Q: Which surface of the target does the binder cover? The target is an Immunity protein 30 domain-containing protein from Ruminococcus, and the binder is an antibody Fv.

Target: MDTLLEKLESLVGSDDFEYDSEDIISEMEAEGAGFEIVEALLGIMERHPLADFGMPGAMVHFIERFYPQFVPLLIDSVKRAPSLHTVWMLNRCINGASDKSELLSVLEGVINNENADNAVRDNAKEFFEYQSGSVN

Starting design: VH: QVQLVQSGAEVKKPGASVKVSCKGSGYNFLVTIIHWVRQAPGQRLEWIGEIKPLNLKTRYNQKFKGRVTLTVDISASTAYMELSSLRSEDTAVYYCARSLPLDFDFDIWGQGTLVTVSS VL: DVVMTQSPLSLPVTPGEPASISCRSSQSLLYTILMRALNWYLQKPGQSPQLLIYGASYRASGVPDRFSGSGSGTDFTLKISRVEAEDVGVYYCMQHLKLPLTFGQGTKVEIK

Modelled complex:
Amino acid sequence: MDTLLEKLESLVGSDDFEYDSEDIISEMEAEGAGFEIVEALLGIMERHPLADFGMPGAMVHFIERFYPQFVPLLIDSVKRAPSLHTVWMLNRCINGASDKSELLSVLEGVINNENADNAVRDNAKEFFEYQSGSVN
Amino acid sequence: QVQLVQSGAEVKKPGASVKVSCKGSGYNFLVTIIHWVRQAPGQRLEWIGEIKPLNLKTRYNQKFKGRVTLTVDISASTAYMELSSLRSEDTAVYYCARSLPLDFDFDIWGQGTLVTVSS
Amino acid sequence: DVVMTQSPLSLPVTPGEPASISCRSSQSLLYTILMRALNWYLQKPGQSPQLLIYGASYRASGVPDRFSGSGSGTDFTLKISRVEAEDVGVYYCMQHLKLPLTFGQGTKVEIK
């Protein structure tokens, strides 16, 4: 399992990442991977905050199978080290939530996080304004 | 205000190329996605592709692969679509549209650019 | 490619009447509870398309509550509870689960 996670991270940023990550995630699933690898996958996103993992990609699809149990881990990840993909995943959770207040607070925290990449902060700002109905 | 403004109408002969511009204003151009969509007369909307200004990554509808090139000029907040080897079937209104990062909710659209291909 | 099929293609209405537009996909658009990859757009006469509904059922900013979206899997519906004159135009569904992004044929709503 750790070998597959290392292989996955070594391919981040490659032109074929979307296809290669599908294969690696499928191999992890065949070896019995479940909820226990969600934090490791989020950790990869944390370490590559501007990377494009797909639309949304095999990593996100795997994590989102554990809805709503993954949401506390996502919140912790975004607070610890926000990234374009995890902020976008947070926005998807806001769309589905009956009580949005905690998730919106976490999203607003990214805007104000001076340690986060400026692109991630601006991304969070666009999502926050969208969720508040103030796109203009 | 948030808006996308496109270049003007073009008339082209078969075999030529066309380059349509799409200038964004009122938002952070770098962190959104620009999509291109066309509409031939009496036909449905057809997605051409997208470009992400932050990393210049593109995704294309395979129907147009090899004929379409999407680019951006970040300093001018402008996206471009170039379509080559034009045919009469390429006569359409070409739209740019933005989505929020990693979403496909096209919330802002350009005014459209008519490209007419005729011999 | 995921094929999107709308019905009806033409929908004449009287103002104040309800309207209902169907959109069917060739593949399920439900992947997780967070993933209903179906949007609705309205193109008013002489205008660019505008977003009405995202995620199958969420109204975009500024869209009146007379518009509602529903459905999952392969079958989706847009309803207008009381059609107003400003609602005329062509309505398109769009899937965004798989590339290429694909639209339905459009449904032209007009006052009879």
């Amino acid at each position: 399992m750790d070998t597959l996670l290392e292989k996955l991270e070594s391919l981040v940023g490659s032109d074929d990442f979307e296809y290669d990550s599908e294969d690696i995630i499928s191999e992890m699933e065949a070896e019995g991977a479940g909820f226990e690898i969600v934090e490791a996958l989020l950790g990869i996103m944390e370490r590559h905050p501007l990377a494009d993992f797909g639309m949304p990609g095999a990593m996100v699809h795997f994590i989102e199978r554990f809805y709503p149990q993954f949401v506390p881990l996502l919140i912790d990840s975004v607070k610890r080290a926000p990234s374009l993909h995890t902020v976008w995943m947070l926005n998807r959770c806001i769309n589905g939530a009956s009580d949005k207040s905690e998730l919106l607070s976490v999203l607003e925290g990214v805007i104000n996080n001076e340690n986060a990449d400026n692109a991630v902060r601006d991304n969070a700002k666009e999502f926050f304004e969208y969720q508040s109905g103030s796109v203009n | 205000q948030v808006q996308l403004v496109q270049s003007g109408a073009e008339v082209k002969k078969p075999g030529a190329s066309v380059k349509v511009s799409c200038k964004g204003s009122g938002y952070n151009f770098l962190v959104t996605i620009i999509h291109w969509v066309r509409q031939a007369p009496g036909q449905r909307l057809e997605w051409i592709g997208e470009i992400k200004p932050l990393n210049l990554k593109t995704r294309y509808n395979q129907k147009f692969k090899g004929r379409v090139t999407l680019t951006v000029d970040i300093s001018a907040s402008t996206a471009y679509m170039e379509l080559s080897s034009l045919r009469s079937e390429d006569t359409a209104v070409y739209y740019c549209a933005r989505s929020l990062p990693l979403d496909f909710d096209f919330d802002i659209w350009g005014q459209g650019t008519l490209v007419t291909v005729s011999s | 490619d995921v094929v999107m099929t709308q019905s009806p293609l033409s929908l004449p209405v009287t103002p104040g009447e309800p309207a209902s537009i169907s959109c069917r996909s060739s593949q399920s658009l439900l992947y997780t509870i967070l993933m209903r990859a179906l949007n609705w757009y309205l193109q008013k006469p002489g205008q660019s398309p505008q977003l009405l509904i995202y995620g199958a059922s969420y109204r975009a900013s500024g869209v009146p509550d007379r518009f509602s979206g529903s459905g999952s899997g392969t079958d989706f519906t847009l309803k207008i509870s009381r059609v107003e004159a400003e609602d005329v135009g062509v309505y398109y569904c769009m899937q965004h689960l798989k590339l290429p992004l694909t639209f339905g044929q459009g449904t032209k709503v007009e006052i009879k």

A: It covers a mostly helical face and adjoining loops, with a mix of acidic, aromatic and other side chains. The structures and outcomes here are all computed predictions, judged at the interface, and none is measured. Numbering runs sequentially along each chain, without an antibody scheme. Binder residues are marked heavy or light, and all others are the target's. Each trial builds on the best design so far, the incumbent, and is compared with it.

Q: What does heavy Leu100Arg do in CDR-H3?

A: It scores level with the start, which remains the incumbent. Leucine rests against the target's Glu126 and Phe127, whereas arginine lies against Tyr130 and forms no salt bridge with Glu126. One contact seems to compensate for the others.

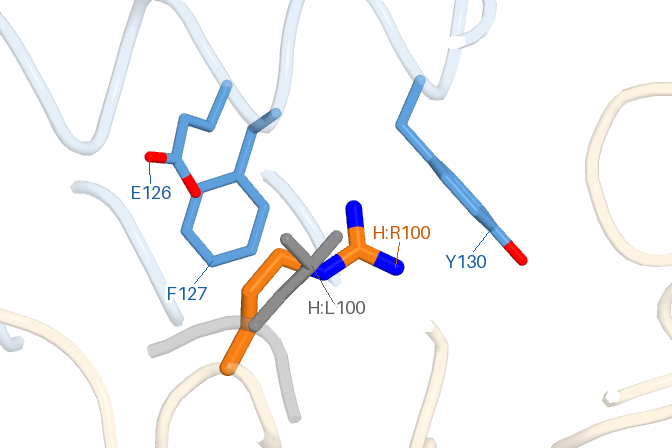
Heavy Leu100Arg with Glu126, Phe127 and Tyr130, showing the old side chain in gray, the new in orange and target residues in blue. Here and below, any dashes link polar atoms that lie close in one sampled model; the text follows the consensus of the predictions, so the two can differ.

Q: And heavy Arg59Lys, in CDR-H2?

A: The result is about even, so arginine stays. It forms salt bridges with the target's Glu18 and Asp52, while lysine keeps only the one to Glu18. Both touch Met55. The lost bridge may matter little, or be offset by a hydrogen bond that appears between light Thr32 and Glu64.

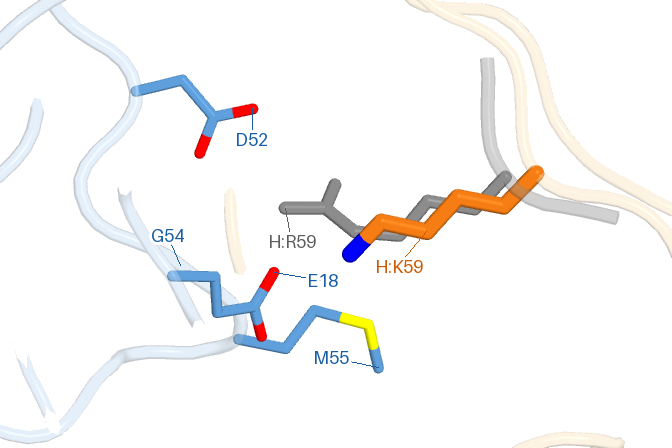
Heavy Arg59Lys beside the target's Glu18, Asp52 and Met55.

Q: How does light Tyr31Glu fare in CDR-L1?

A: It scores far above the start and becomes the incumbent. Tyrosine simply leans on the target's His61. Glutamate keeps that contact, hydrogen-bonds to the histidine, meets Pro56 and forms a salt bridge with Arg92. A flexible side chain tipped with hydrogen-bond acceptors appears to suit this spot better than a ring. Elsewhere, heavy Asp107 settles against Tyr130 and heavy Asn28 gains a backbone hydrogen bond with Glu126.

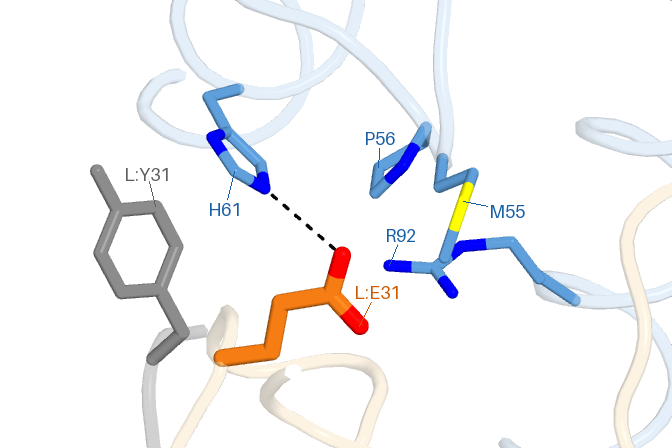
Light Tyr31Glu among the target's Pro56, His61 and Arg92.

Q: What about light Glu31Asp together with light Ile33Trp?

A: The pair scores below the incumbent and is dropped. Aspartate preserves the bonds to His61 and Arg92 but, being a carbon shorter, no longer meets Pro56. Tryptophan sits against Tyr67 as isoleucine does, and heavy Asp107 leaves Tyr130. Shorter reach could be the cost, but so could the bulkier ring.

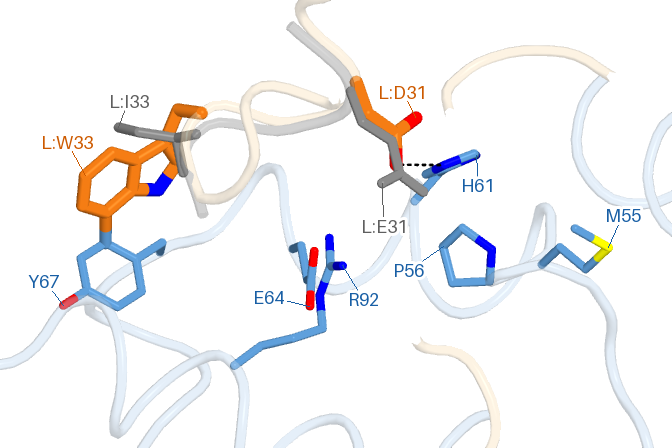
Light Glu31Asp and Ile33Trp with the target's Pro56, His61, Tyr67 and Arg92.

Q: What comes of heavy Leu100Thr with heavy Asp105Thr?

A: They roughly tie with the incumbent and are not kept. Leucine here touches Glu126, Phe127 and Tyr130, and aspartate only grazes Tyr130. Neither threonine holds a lasting contact, and a few contacts elsewhere go too. The structures do not explain why so much loss costs so little.

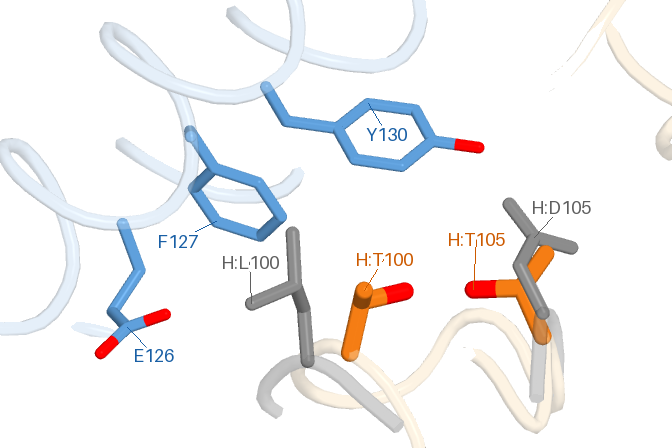
Heavy Leu100Thr and Asp105Thr near the target's Glu126, Phe127 and Tyr130.

Q: And heavy Phe104Glu with light Glu31Ser?

A: This trial scores far below the incumbent, which stands. At heavy 104, glutamate still meets Met55 as phenylalanine does. The small serine, however, gives up Pro56, His61 and Arg92 altogether, and heavy Arg98 loses its salt bridge to Glu126. The emptied site at light 31 is a likely cause, though the changes are not separated.

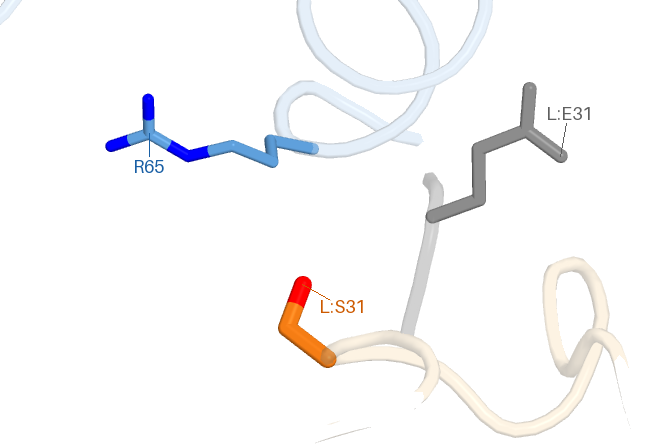
Light Glu31Ser with the target's Arg65, the old binder overlaid on the new pose.

Q: How do heavy Asn55Met and light Arg59Val do, one in each CDR2?

A: They score about the same as the incumbent, so neither is adopted. Methionine lies more fully against Asp52 than asparagine does, while valine drops the arginine's faint touch on Val135. Light Tyr58 picks up Gly96, but heavy Lys57 loses a salt bridge with Glu18. Such gains and losses may cancel.

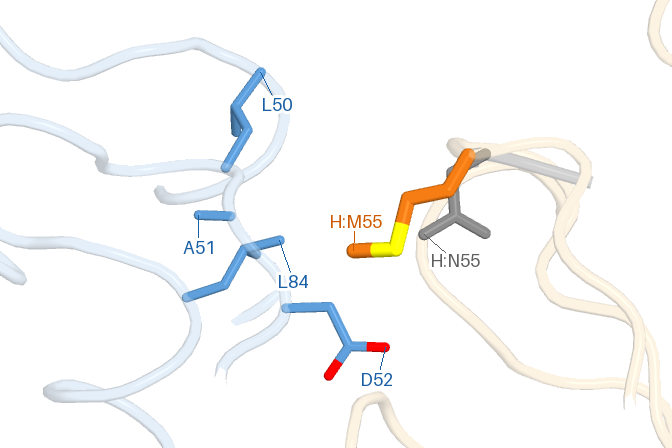
Heavy Asn55Met beside the target's Leu50, Ala51, Asp52 and Leu84.

Q: What happens with light Thr32Val?

A: It scores far below the incumbent, and threonine stays. Threonine nestles against His61 and Glu64 and hydrogen-bonds to Glu64 and Arg92. Valine, nearly the same shape with a methyl in place of the hydroxyl, retains only the packing against Glu64. Light Tyr54 also loses a hydrogen bond to Asn95. Because size hardly differs, this single change points to the hydroxyl as the important feature.

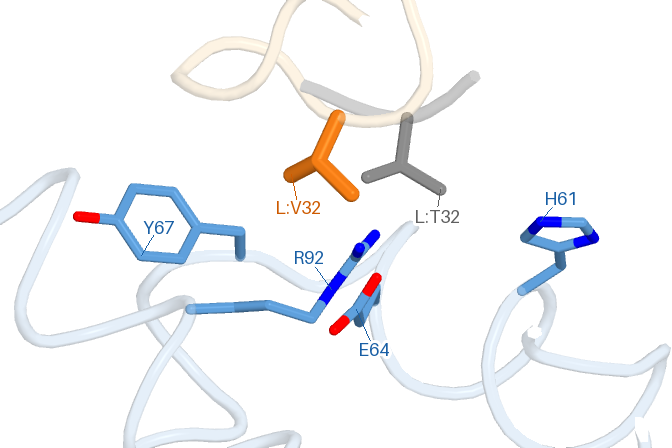
Light Thr32Val among the target's His61, Glu64, Tyr67 and Arg92.

Q: What about heavy Leu100Ile with light Glu31Ala?

A: Together they score far below the incumbent and are set aside. Isoleucine keeps Phe127 and Tyr130 but releases Glu126. Alanine merely brushes His61, with neither the length to meet Pro56 nor a polar tip for Arg92. Since heavy 100 has tolerated arginine and threonine, alanine is the likelier cause.

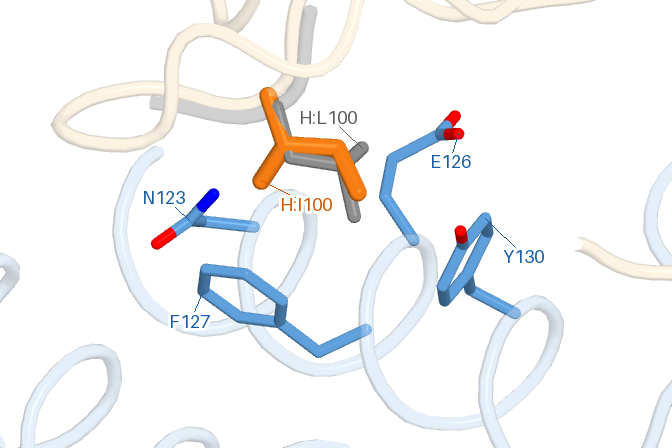
Heavy Leu100Ile with the target's Asn123, Glu126, Phe127 and Tyr130.

Q: And light Thr32Lys?

A: Lysine scores far below threonine, so the incumbent holds. The hydroxyl linking Glu64 and Arg92 is gone, and the prediction cannot place the lysine reliably, leaving its contacts unknown. A long cation might fit poorly near Arg92, but the loss it shares with valine is that hydroxyl.

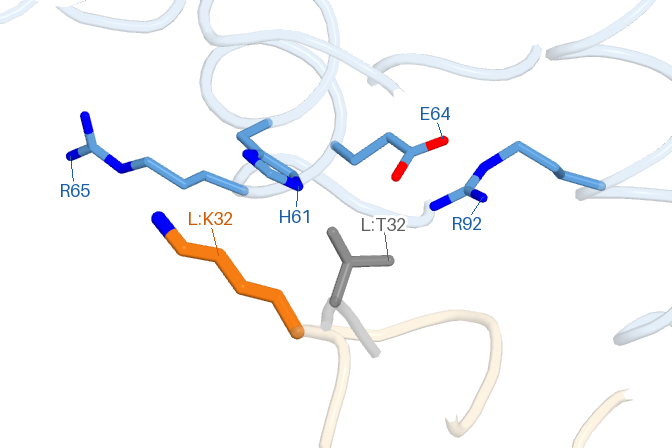
Light Thr32Lys near the target's His61, Glu64, Arg65 and Arg92.

Q: How do light Glu31Val and light Tyr58Gln fare together?

A: The combination scores far below the incumbent and is discarded. Valine touches His61 but loses the hydrogen bond to it, along with Pro56 and the Arg92 bridge. In CDR-L2, tyrosine lies on Asn95 and hydrogen-bonds to its backbone, whereas glutamine scarcely reaches it. Both sites lose polar anchoring, so either could contribute.

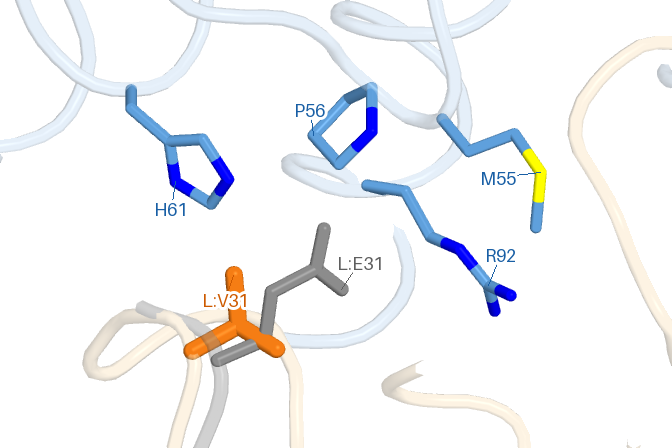
Light Glu31Val beside the target's Pro56, His61 and Arg92.

Q: What does heavy Leu100Ile do alongside heavy Pro101Tyr?

A: This pair scores above the incumbent, and both changes carry forward. Isoleucine covers Glu126, Phe127 and Tyr130 just as leucine does. Proline only skims the target, while tyrosine fits against Leu84, His85, Trp88 and Phe127 and hydrogen-bonds to His85. A ring filling out this largely aromatic patch plausibly accounts for the gain, although tyrosine is not tried alone.

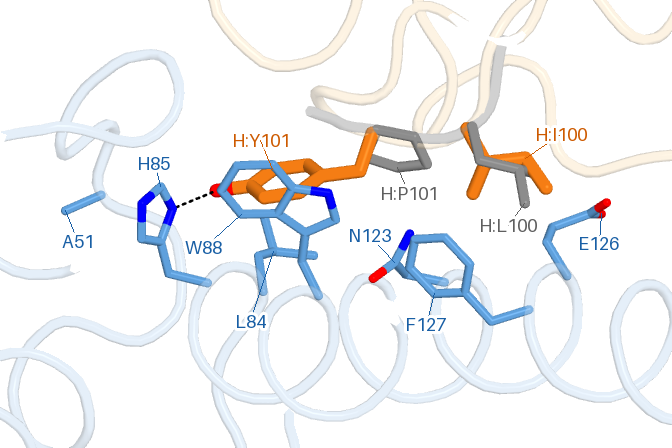
Heavy Pro101Tyr and Leu100Ile with the target's Leu84, His85, Trp88, Glu126 and Phe127.

Q: And light Glu31Gln?

A: Glutamine scores above glutamate, giving a new incumbent. It keeps Pro56, makes a backbone hydrogen bond with His61, and trades the Arg92 salt bridge for a hydrogen bond. Neighbouring light Thr32 also regains a hydrogen bond to Arg92. The position therefore seems to need length and a polar tip more than negative charge, which fits the poorer showing of tyrosine and of the designs with shorter residues.

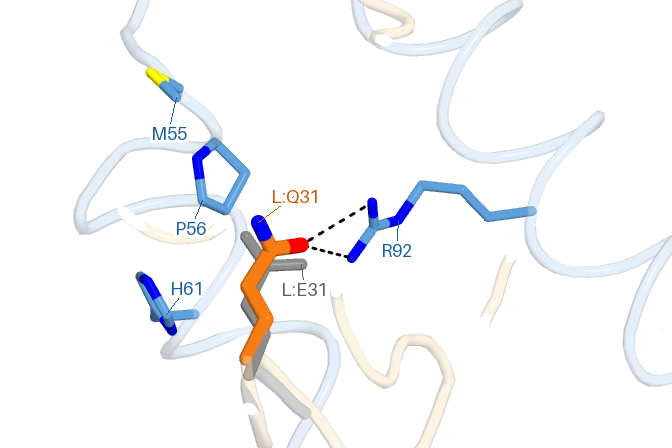
Light Glu31Gln among the target's Met55, Pro56, His61 and Arg92.

Q: What comes of light Lys98Gln, in CDR-L3?

A: It scores on a par with the incumbent, and lysine remains. Lysine has no consistent partner on the target, and glutamine only grazes Met55, so there is probably little to gain or lose.

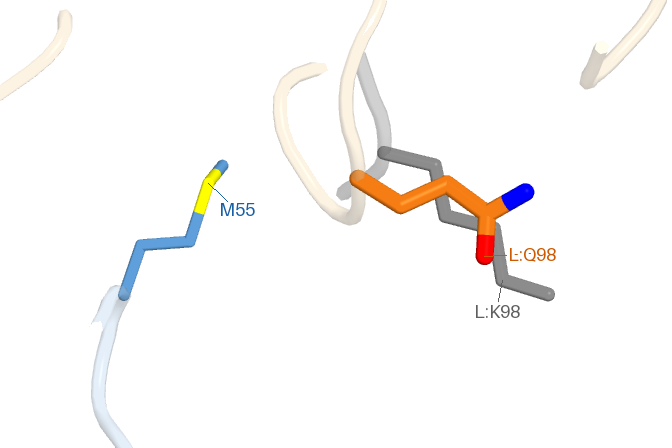
Light Lys98Gln near the target's Met55.

Q: How about heavy Val31Ser, in CDR-H1?

A: The two score about alike, so valine is retained. Valine rests on Ala119, Asp122 and Asn123. Serine keeps Asp122 and adds a hydrogen bond to Glu126 and a backbone one with Asn123, while heavy Asn28 and heavy Ile100 each lose some packing. New polar bonds appear to balance the lost surface contact.

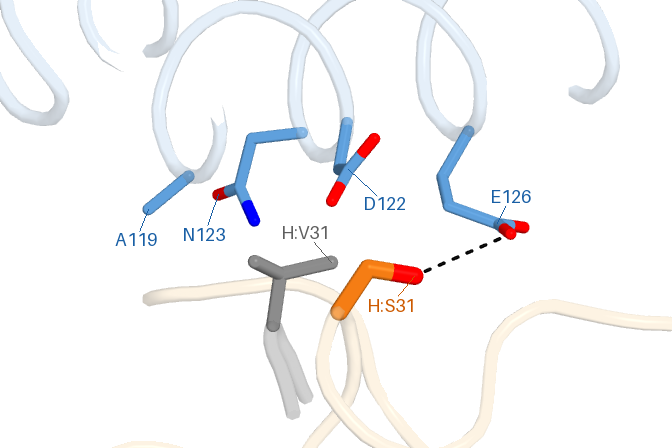
Heavy Val31Ser beside the target's Ala119, Asp122, Asn123 and Glu126.

Q: What happens with heavy Arg98Lys and light Met35Lys?

A: They score far below the incumbent and are rejected. At heavy 98, lysine preserves the salt bridge with Glu126. At light 35, a methionine that hardly meets Arg92 gives way to a lysine pressed against it. Repulsion between those positive charges is the most plausible reason, though the pairing leaves it unproven.

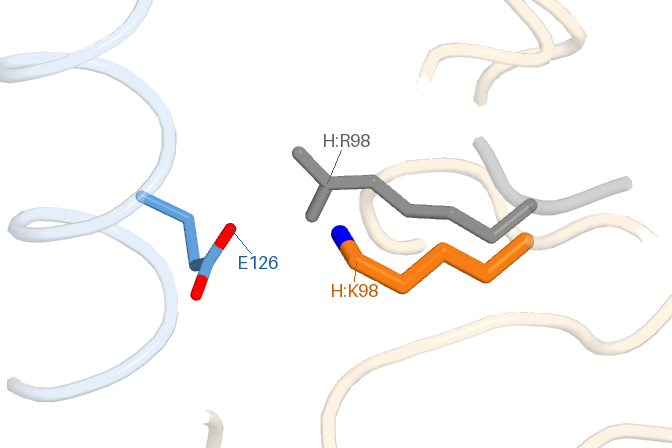
Heavy Arg98Lys with the target's Glu126.

Q: And heavy Asn28Lys with heavy Phe104Arg?

A: This design scores above the incumbent and replaces it. In CDR-H1, lysine keeps the asparagine's contacts with Asp122 and Glu126 and turns the hydrogen bond to Asp122 into a salt bridge. Arginine lies along Met55 as phenylalanine does, and heavy Ile33 takes over from light Leu99 against that methionine. Added positive charge may suit this acidic target, but neither change can be credited alone.

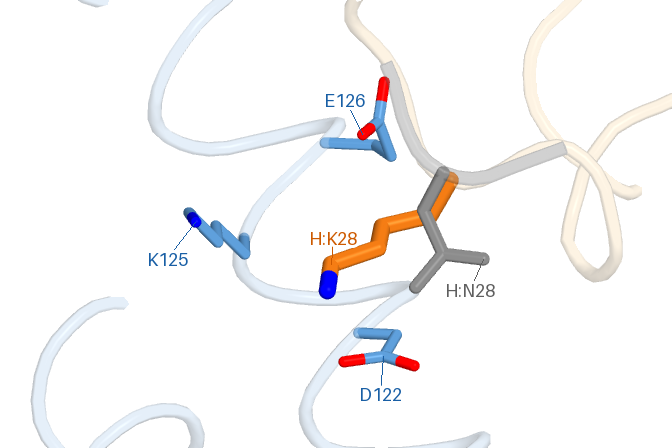
Heavy Asn28Lys near the target's Asp122, Lys125 and Glu126.

Q: Which design is best overall?

A: The one carrying heavy Asn28Lys, Leu100Ile, Pro101Tyr and Phe104Arg, plus light Tyr31Gln. It scores far above the start, and its interface is predicted with confidence, though whether it really binds is unknown.

Its sequence: VH: QVQLVQSGAEVKKPGASVKVSCKGSGYKFLVTIIHWVRQAPGQRLEWIGEIKPLNLKTRYNQKFKGRVTLTVDISASTAYMELSSLRSEDTAVYYCARSIYLDRDFDIWGQGTLVTVSS VL: DVVMTQSPLSLPVTPGEPASISCRSSQSLLQTILMRALNWYLQKPGQSPQLLIYGASYRASGVPDRFSGSGSGTDFTLKISRVEAEDVGVYYCMQHLKLPLTFGQGTKVEIK

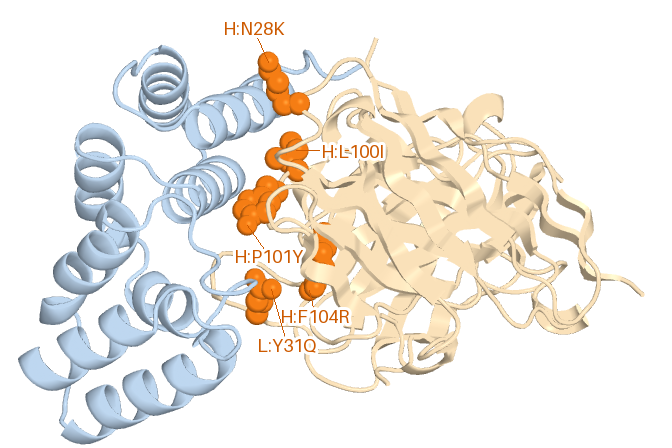
The whole final complex, with the target pale blue, the binder pale orange and side chains that differ from the start as orange spheres.

Q: So what does this target want from a binder?

A: The predictions favor a precise polar fit around His61, Glu64 and Arg92. Light 31 does best with glutamine, then glutamate, both long enough to meet Pro56 and bond with Arg92. Light 32 favors threonine, apparently for its hydroxyl. Nearby, light Ile33 and light Leu34 cover Tyr67, while light Tyr54 and light Tyr58 hold Asn95.

On the heavy chain, the favored design meets acids with bases: heavy Lys28 at Asp122, heavy Arg98 at Glu126, and heavy Lys52 and heavy Lys57 at Asp52. Heavy Ile100, Tyr101 and Leu102 lay hydrophobic and aromatic bulk across the target's Leu84, Trp88 and Phe127. Heavy 31, 59 and 100 and light 98 appear tolerant of the substitutions tried.

The predictions argue against a short side chain or a tyrosine at light 31, against losing the hydroxyl at light 32 and, less certainly, against a positive charge at light 35 beside the target's Arg92.